Designing a minibinder against a DUF3168 domain-containing protein

Our target was a DUF3168 domain-containing protein from the Rhizobium/Agrobacterium group. The binding site lay across its beta strands and adjoining loops, a surface that mixed hydrophobic side chains with many acidic ones.

The target had this sequence: MSEDAAHELQVAIVTCLKADADVTALIAGRVYDRVPQGVSLPYVSFGPTQELPEDADGLDLSDLFIQLSVWSDDPGFAEGRRIAKAVVAALSGDTLSLNDNALVYLELDSRRDLRDPDGLTTHIALTFRAGIENH

The starting binder, 70 residues in three helices, had this one: SERIRRGYEKKFTYILERLEQNGRLSVEEQAEAMYRVMRRQRERAENEDEFEEALIVSRAMTRRIRARLQ

Modelled complex:
């Protein structure tokens, strides 16, 4: 009957980012699962999620990898990088918790600063690694 | 990297605490379970950086466990 851990993590992340002053100053509440048609840049969207189950002597553990993508059309990387830094800071420091499942840790796994093929759009891909115990 | 190490540190600490909360396990049984967990984490590492960080944390945890057994 417990909620899916990956979904709970996504909801917690959305709540955290929408409540963070530095993030909202840069992107307002523009954090999306499915990106709406005609949305204004900059924004953050969710990318792939991967769950790697890990059994530890009767504990139902998983490692989750969840991608957040920062999108910006401002010239150069500066705006995208400011947003990425604010997002990472907002998700640091053990401030997130889940309702049904346990969040053991959430850390930035990798960051890639990319330019879309059109040469105009900045894409910064942030992959976070989360340790979860399913309940 | 340091982020990977922090992840292993938090994971192993959490697991040890959960094992300690099991009223059916002796300190020795907790230690053995923890050694198995740490070995599996090293075996599951996807690359050399993950393996090395898991090993570093495993060694630190082992010292902590040995202190409790004495």
């Amino acid at each position: 009957m417990s909620e899916d851990a990956a979904h709970e993590l996504q909801v917690a992340i959305v709540t955290c980012l929408k409540a963070d002053a530095d993030v909202t100053a840069l992107i307002a509440g523009r954090v999306y699962d499915r990106v709406p048609q005609g949305v204004s840049l900059p924004y953050v969207s969710f990318g792939p999620t991967q769950e790697l189950p890990e059994d530890a002597d009767g504990l139902d553990l998983s490692d989750l990898f969840i991608q957040l993508s920062v999108w910006s059309d401002d010239p150069g990387f500066a705006e995208g990088r400011r947003i990425a830094k604010a997002v990472v800071a907002a998700l640091s420091g053990d401030t997130l918790s889940l309702n049904d499942n346990a969040l053991v840790y959430l850390e930035l796994d990798s960051r890639r600063d990319l330019r879309d093929p059109d040469g105009l759009t900045t894409h910064i891909a942030l992959t976070f690694r989360a340790g979860i115990e399913n309940h | 990297s340091e982020r990977i190490r922090r992840g292993y540190e938090k994971k192993f600490t959490y697991i040890l605490e959960r094992l300690e909360q099991n009223g059916r396990l002796s300190v020795e049984e907790q230690a053995e379970a923890m050694y198995r967990v740490m070995r599996r984490q090293r075996e599951r590492a996807e690359n050399e950086d993950e393996f090395e960080e898991a090993l570093i944390v495993s060694r630190a945890m082992t010292r902590r466990i040995r202190a409790r057994l004495q």

All structures here were computed, and every change in binding reflects how a prediction model rated a variant's interface, with nothing measured.

At the outset, the binder's first helix lay against target residues including Leu61, Val104 and Tyr105. Its second helix met the target from Pro53 to Asp57, and its third reached the target's Arg129. Each variant was made from, and compared with, the best design so far, which I'll call the working design.

We begin with R44Y, in the second helix. The binder's Arg44 formed a salt bridge with the target's Glu54 and a hydrogen bond to the backbone of Pro53. The R44Y change was predicted to hurt binding. The variant could not be placed reliably on the target, but a likely cost was the positive charge, which tyrosine cannot offer to a glutamate.

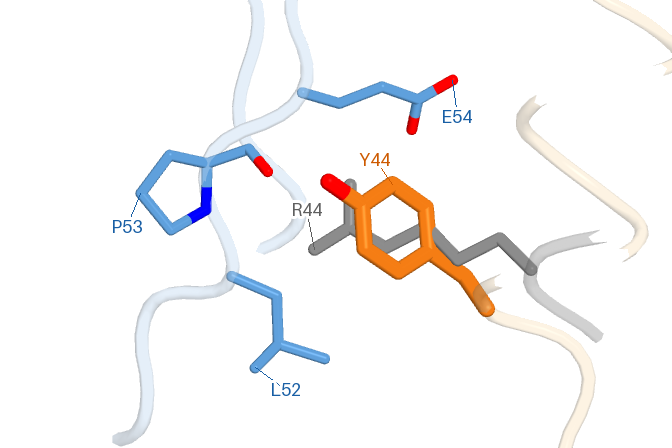
R44Y is overlaid on the earlier design's pose, with the old side chain gray, the new one orange, and target residues Leu52, Pro53 and Glu54 blue. The close-ups each come from a single predicted structure, whose polar contacts are dashed; the discussion ignores those that don't recur across predictions.

The next variant paired K10Y with R36H. Lys10, in the binder's first helix, bridged to the target's Asp94 and Glu107 and rested on Tyr105, while Arg36, in the second, paired with the target's Asp57. For the binder carrying both, the modelled association was strongly disfavored relative to the working design. No dependable pose emerged. Tyrosine and a mostly neutral histidine probably gave up those salt bridges, though their separate costs are unknown.

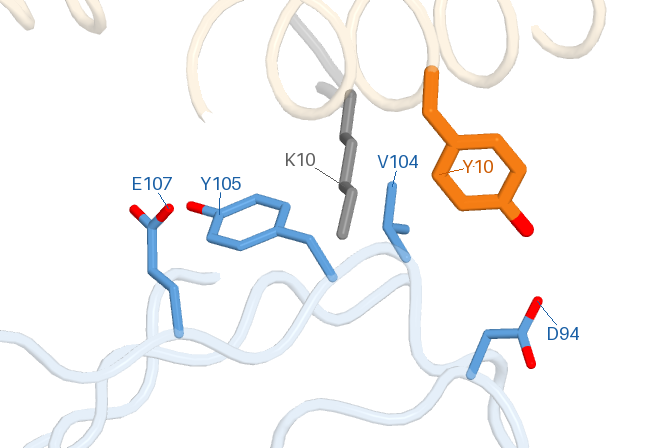
K10Y is shown with the target's Asp94, Val104, Tyr105 and Glu107.

Then came R6I and K11I, both in the first helix. The binder's Arg6 paired with the target's Glu107. Lys11 reached the target's Glu54 and Asp63 and lay against Tyr105, close to the like charge of Arg129. Once these substitutions were made, the binder was expected to grip more loosely than the working design. Its placement was uncertain, and lost charge pairing at either position could have been responsible.

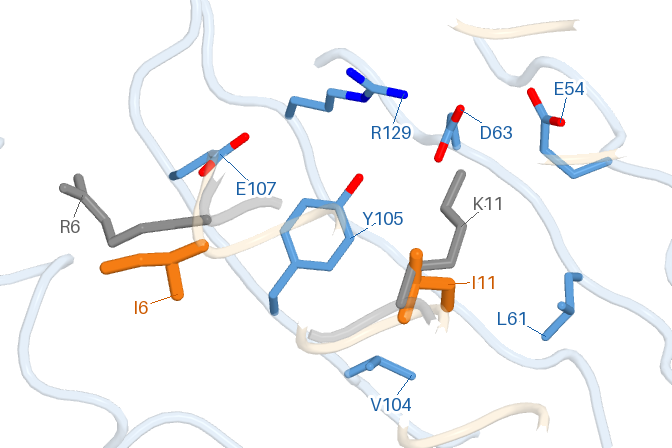
K11I and R6I appear with target residues including Glu54, Asp63, Tyr105, Glu107 and Arg129.

Y14K replaced a first-helix tyrosine that leaned on the target's Val104 and hydrogen bonded to Glu133. In the prediction, this change hurt binding badly. You might expect lysine to suit a nearby glutamate, but no trustworthy pose resulted. My inference is that a flexible, charged chain could not replace the broad packing surface of the ring.

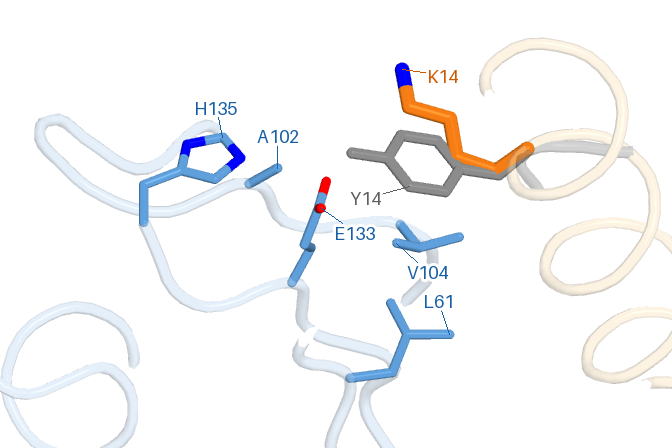
Y14K is laid onto the earlier design's pose, near the target's Leu61, Val104 and Glu133.

R40A shortened a second-helix arginine that only grazed the target's Asp55. For this binder, the computed association was disfavored relative to the working design. The pose was unresolved, and so faint a contact hardly explains the result. Longer-range attraction to the acidic loop may have mattered.

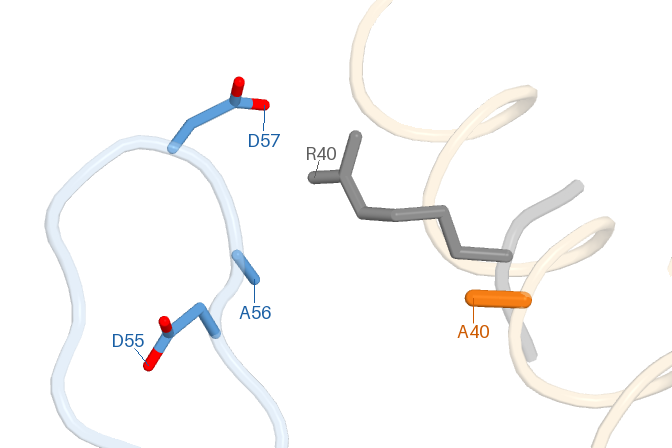
R40A is shown beside the target's Asp55, Ala56 and Asp57.

Y14S and R44M revisited two binder positions, the tyrosine against the target's Val104 and Glu133 and the arginine against its Pro53 and Glu54. With both made, the binder was predicted to hold the target far more loosely than the working design did. It found no convincing placement. Serine lacks the ring and methionine the charge, so either could have contributed, in keeping with the earlier single substitutions.

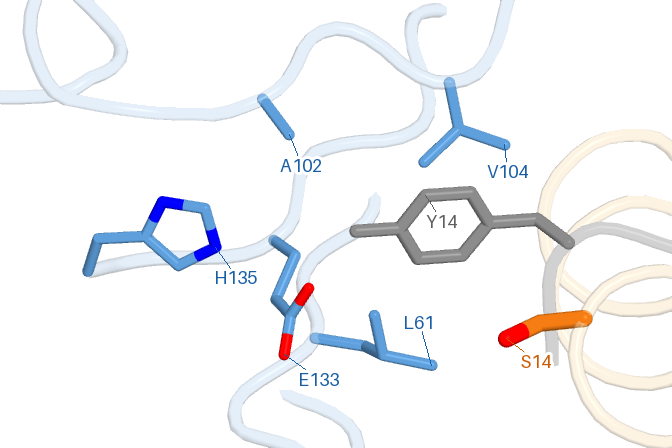
Y14S is superimposed on the earlier design's pose, with the target's Leu61, Val104 and Glu133.

R6E reversed the charge of the binder arginine that paired with the target's Glu107. The change hurt predicted binding. The new glutamate kept no stable contact with the target, presumably because attraction had become repulsion.

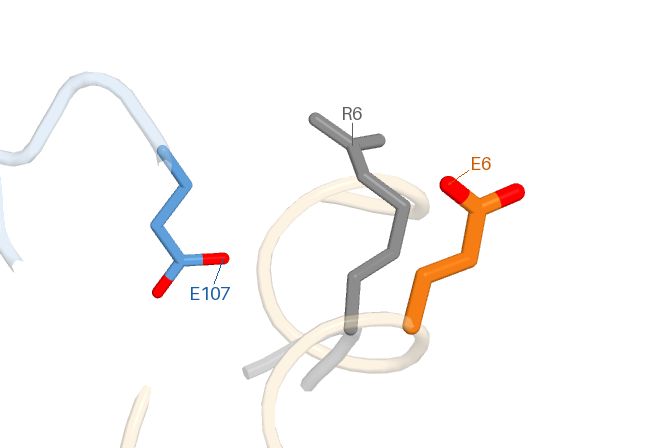
R6E is shown with the target's Glu107.

Now consider R18I with Q41K. Arg18, in the binder's first helix, lay on the target's Leu59 and formed a salt bridge with Glu133, while Gln41, in the second, hydrogen bonded to the target's Glu54. For this variant, the modelled association was heavily disfavored against the working design. Without a reliable pose, I can only suggest that the lost salt bridge or a poorly fitting lysine was to blame. The starting sequence remained the working design.

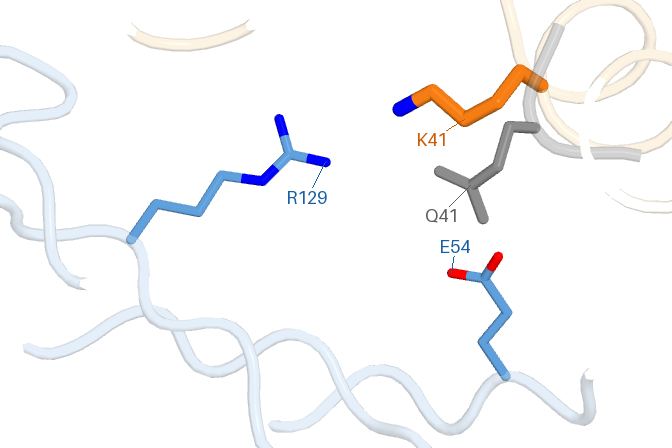
Q41K is laid onto the earlier design's pose, beside the target's Glu54 and Arg129.

K11F and I15V sat a turn apart on the first helix. Lys11, you'll recall, paired with the target's Glu54 and Asp63 near Arg129, and Ile15 touched the target's Leu59 and Leu61. Once both were made, the binder was expected to grip more tightly than the working design, and they were carried forward.

Phe11 nestled among the target's Leu61, Val104, Tyr105 and Gly131, and Val15 kept contact with Leu61. The binder's Tyr8 gained a hydrogen bond to the target's Arg129, Leu19 met the target's Leu59 and Arg40 its Glu54, while the binder's Val37 left the target's Ala56. An aromatic ring plausibly suited this hydrophobic patch and removed a repulsion from Arg129, although the valine's share was not separated.

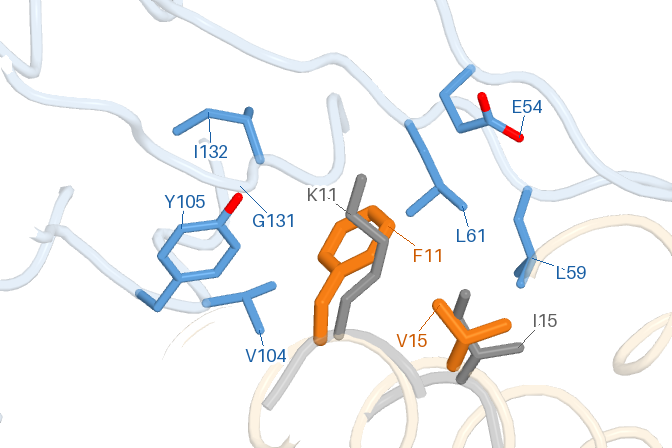
K11F and I15V appear with target residues including Leu59, Leu61, Val104, Tyr105 and Gly131.

On that background came K10H and R40N. The binder's Lys10 bridged to the target's Asp94 and Glu107, and Arg40 rested against the target's Glu54. Together, the changes were predicted to hurt binding. His10 hydrogen bonded to the backbone of the target's Val104 and Asn40 to its Glu54, but the binder's Phe11 lost touch with the target's Leu61 and Gly131. Neutral hydrogen bonds apparently did not repay the lost charge and packing.

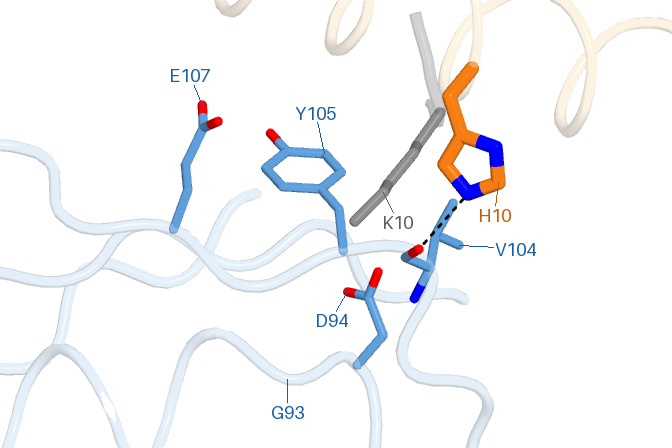
K10H is shown with the target's Asp94, Val104, Tyr105 and Glu107.

Another variant combined R3S and R44Q. The binder's Arg3 at this stage only brushed the target's Val88, Glu107 and Leu108. Arg44 bridged to the target's Glu54 and Asp63 and bonded to the backbone of Leu52 and Pro53. For the binder carrying this pair, the computed association was less favorable than the working design's. Both new residues made only glancing contacts. Losing the Arg44 network seems the likelier cause, though Arg3 may also have counted.

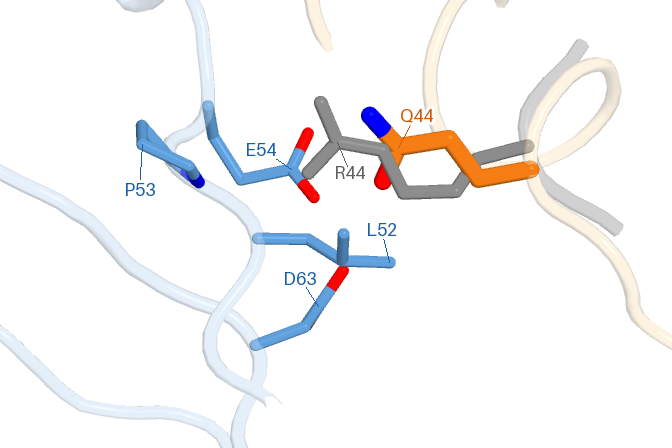
R44Q is shown with the target's Leu52, Pro53, Glu54 and Asp63.

A60S altered a third-helix alanine that had no lasting contact with the target. With it made, the binder was predicted to grip about as tightly as the working design, and the substitution was not kept. Ser60 also stayed clear of the target, which probably explains why a small added hydroxyl mattered so little.

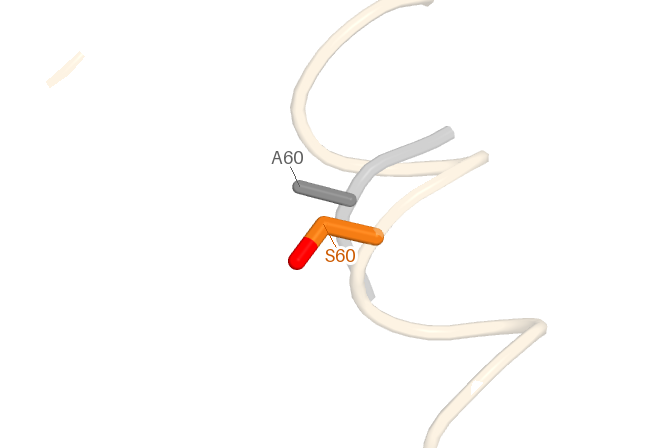
A60S is shown with no target residue near enough to draw.

L19I arrived with E50M. The binder's Leu19 touched the target's Leu59, while Glu50, in the third helix, paired with the target's Arg129 close to the like charge of Asp109. These changes severely hurt modelled binding, and the pose could not be trusted. Losing the salt bridge may have outweighed any relief from repulsion, or the beta-branched isoleucine may have fitted poorly.

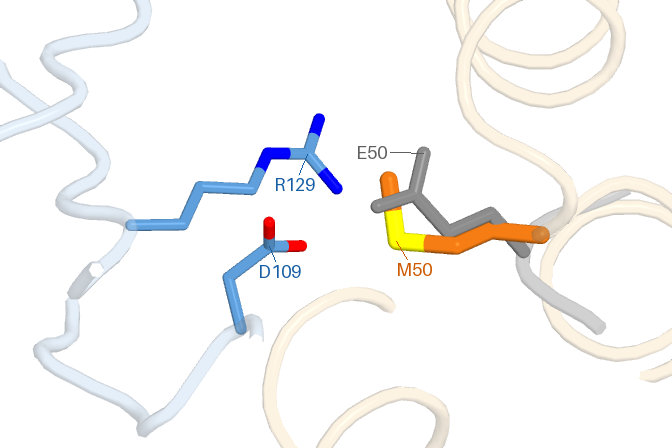
E50M appears with the target's Asp109 and Arg129.

Next were Y8F and F11L. The binder's Tyr8 hydrogen bonded to the target's Arg129, and Phe11 covered the target patch around Leu61, Val104 and Tyr105. For the binder carrying these, the predicted association was strongly disfavored relative to the working design. Phe8 had no persistent contact, Leu11 merely skimmed the patch, and the binder's Gln41 lost its hydrogen bonds to the target's Glu54 and Asp63. Leucine perhaps lacked the ring's reach, though the missing hydroxyl at position 8 could share the blame.

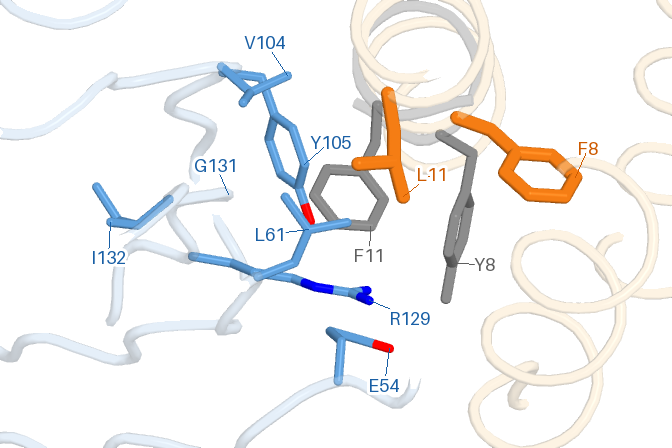
F11L and Y8F are shown with target residues including Leu61, Val104, Tyr105 and Arg129.

E46R reversed a charge in the loop between the binder's second and third helices, where Glu46 had no regular target partner. Once it was made, the binder was expected to grip more tightly than the working design, so it was carried forward. Arg46 lay against the target's Phe65 and formed a salt bridge with Asp109. Those gains apparently outweighed its closeness to the target's Arg129, along with the binder's loss of the Tyr8 hydrogen bond and some Phe11 packing.

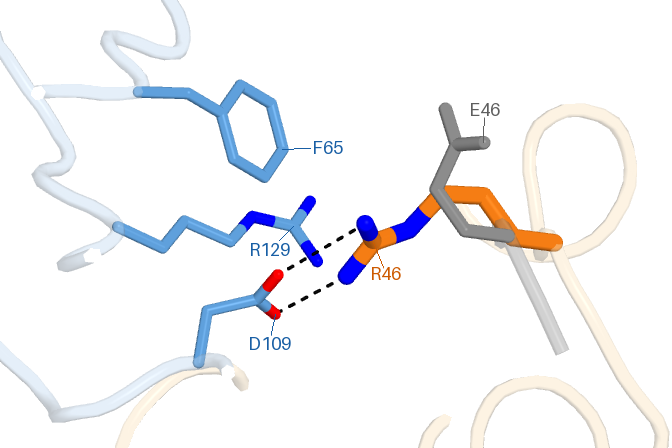
E46R is shown with the target's Phe65, Asp109 and Arg129.

V15T was then tried with V57A. The binder's Val15 by now only grazed the target's Leu59 and Leu61, and Val57, in the third helix, made no sustained target contact. The pair was predicted to hurt binding. Yet the binder's Thr15 and Tyr14 both settled against the target's Leu61, and Phe11 gained packing, so the contacts don't explain the loss. Alanine may have weakened the binder's own internal packing.

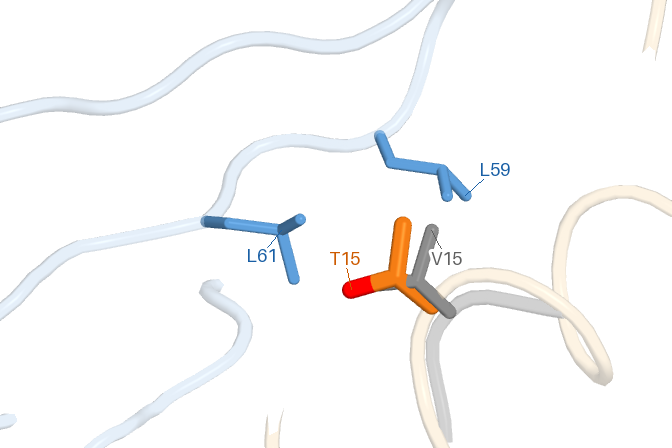
V15T is shown beside the target's Leu59 and Leu61.

V15T was also paired with V27P. Val15 again began in light contact with the target's Leu59 and Leu61, and Val27, at the start of the binder's second helix, had no stable target contact. For this binder, the modelled association was favored over the working design, and both substitutions were kept.

The binder's Thr15 and Tyr14 again met the target's Leu61, Phe11 regained the target's Val104 and Gly131, and Pro27 stayed off the interface. Proline often suits the start of a helix and may have steadied this one. Since V15T accompanied both a loss and a gain, its partner substitutions evidently mattered, and threonine's own effect remains unknown.

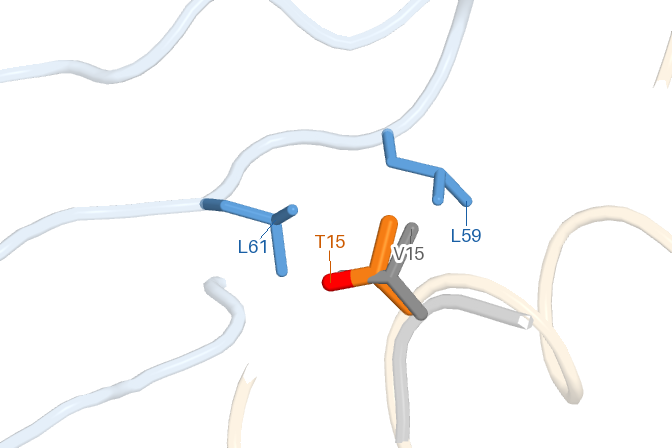
V15T appears with target residues Leu59 and Leu61.

That variant was the best overall. It differed from the start by K11F, I15T, V27P and E46R, and had a confidently modelled interface with far better predicted binding.

Its sequence was: SERIRRGYEKFFTYTLERLEQNGRLSPEEQAEAMYRVMRRQRERARNEDEFEEALIVSRAMTRRIRARLQ

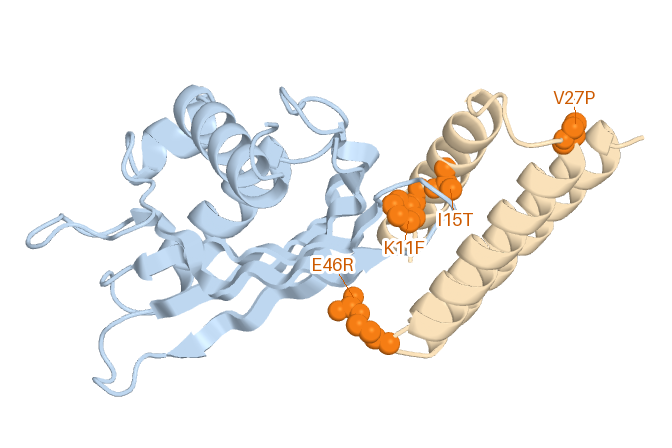
The whole final complex shows the target in pale blue and the binder in pale orange, with side chains that differ from the start as orange spheres.

So what does this target want? The predictions favored an aromatic center on the binder's first helix, with Phe11 and Tyr14 over the target's Leu61 and Val104, a small Thr15 beside them, and Leu19 against the target's Leu59. Around that center they favored positive side chains facing the target's acids: binder Arg6 for Glu107, Lys10 for Asp94, Arg18 for Glu133, Arg36 for Asp57, Arg40 and Arg44 near Glu54, and Arg46 for Asp109. The binder's Gln41 supplied hydrogen bonds, and its acidic Glu50 answered the target's Arg129. Several of these positions were changed only in pairs, so their individual weights are uncertain.

The predictions argued against replacing the central rings with smaller or more flexible side chains, and against neutralizing or reversing the surrounding charges that pair with the target. Even away from the interface, they suggested caution about trimming hydrophobic residues that may hold the helices together.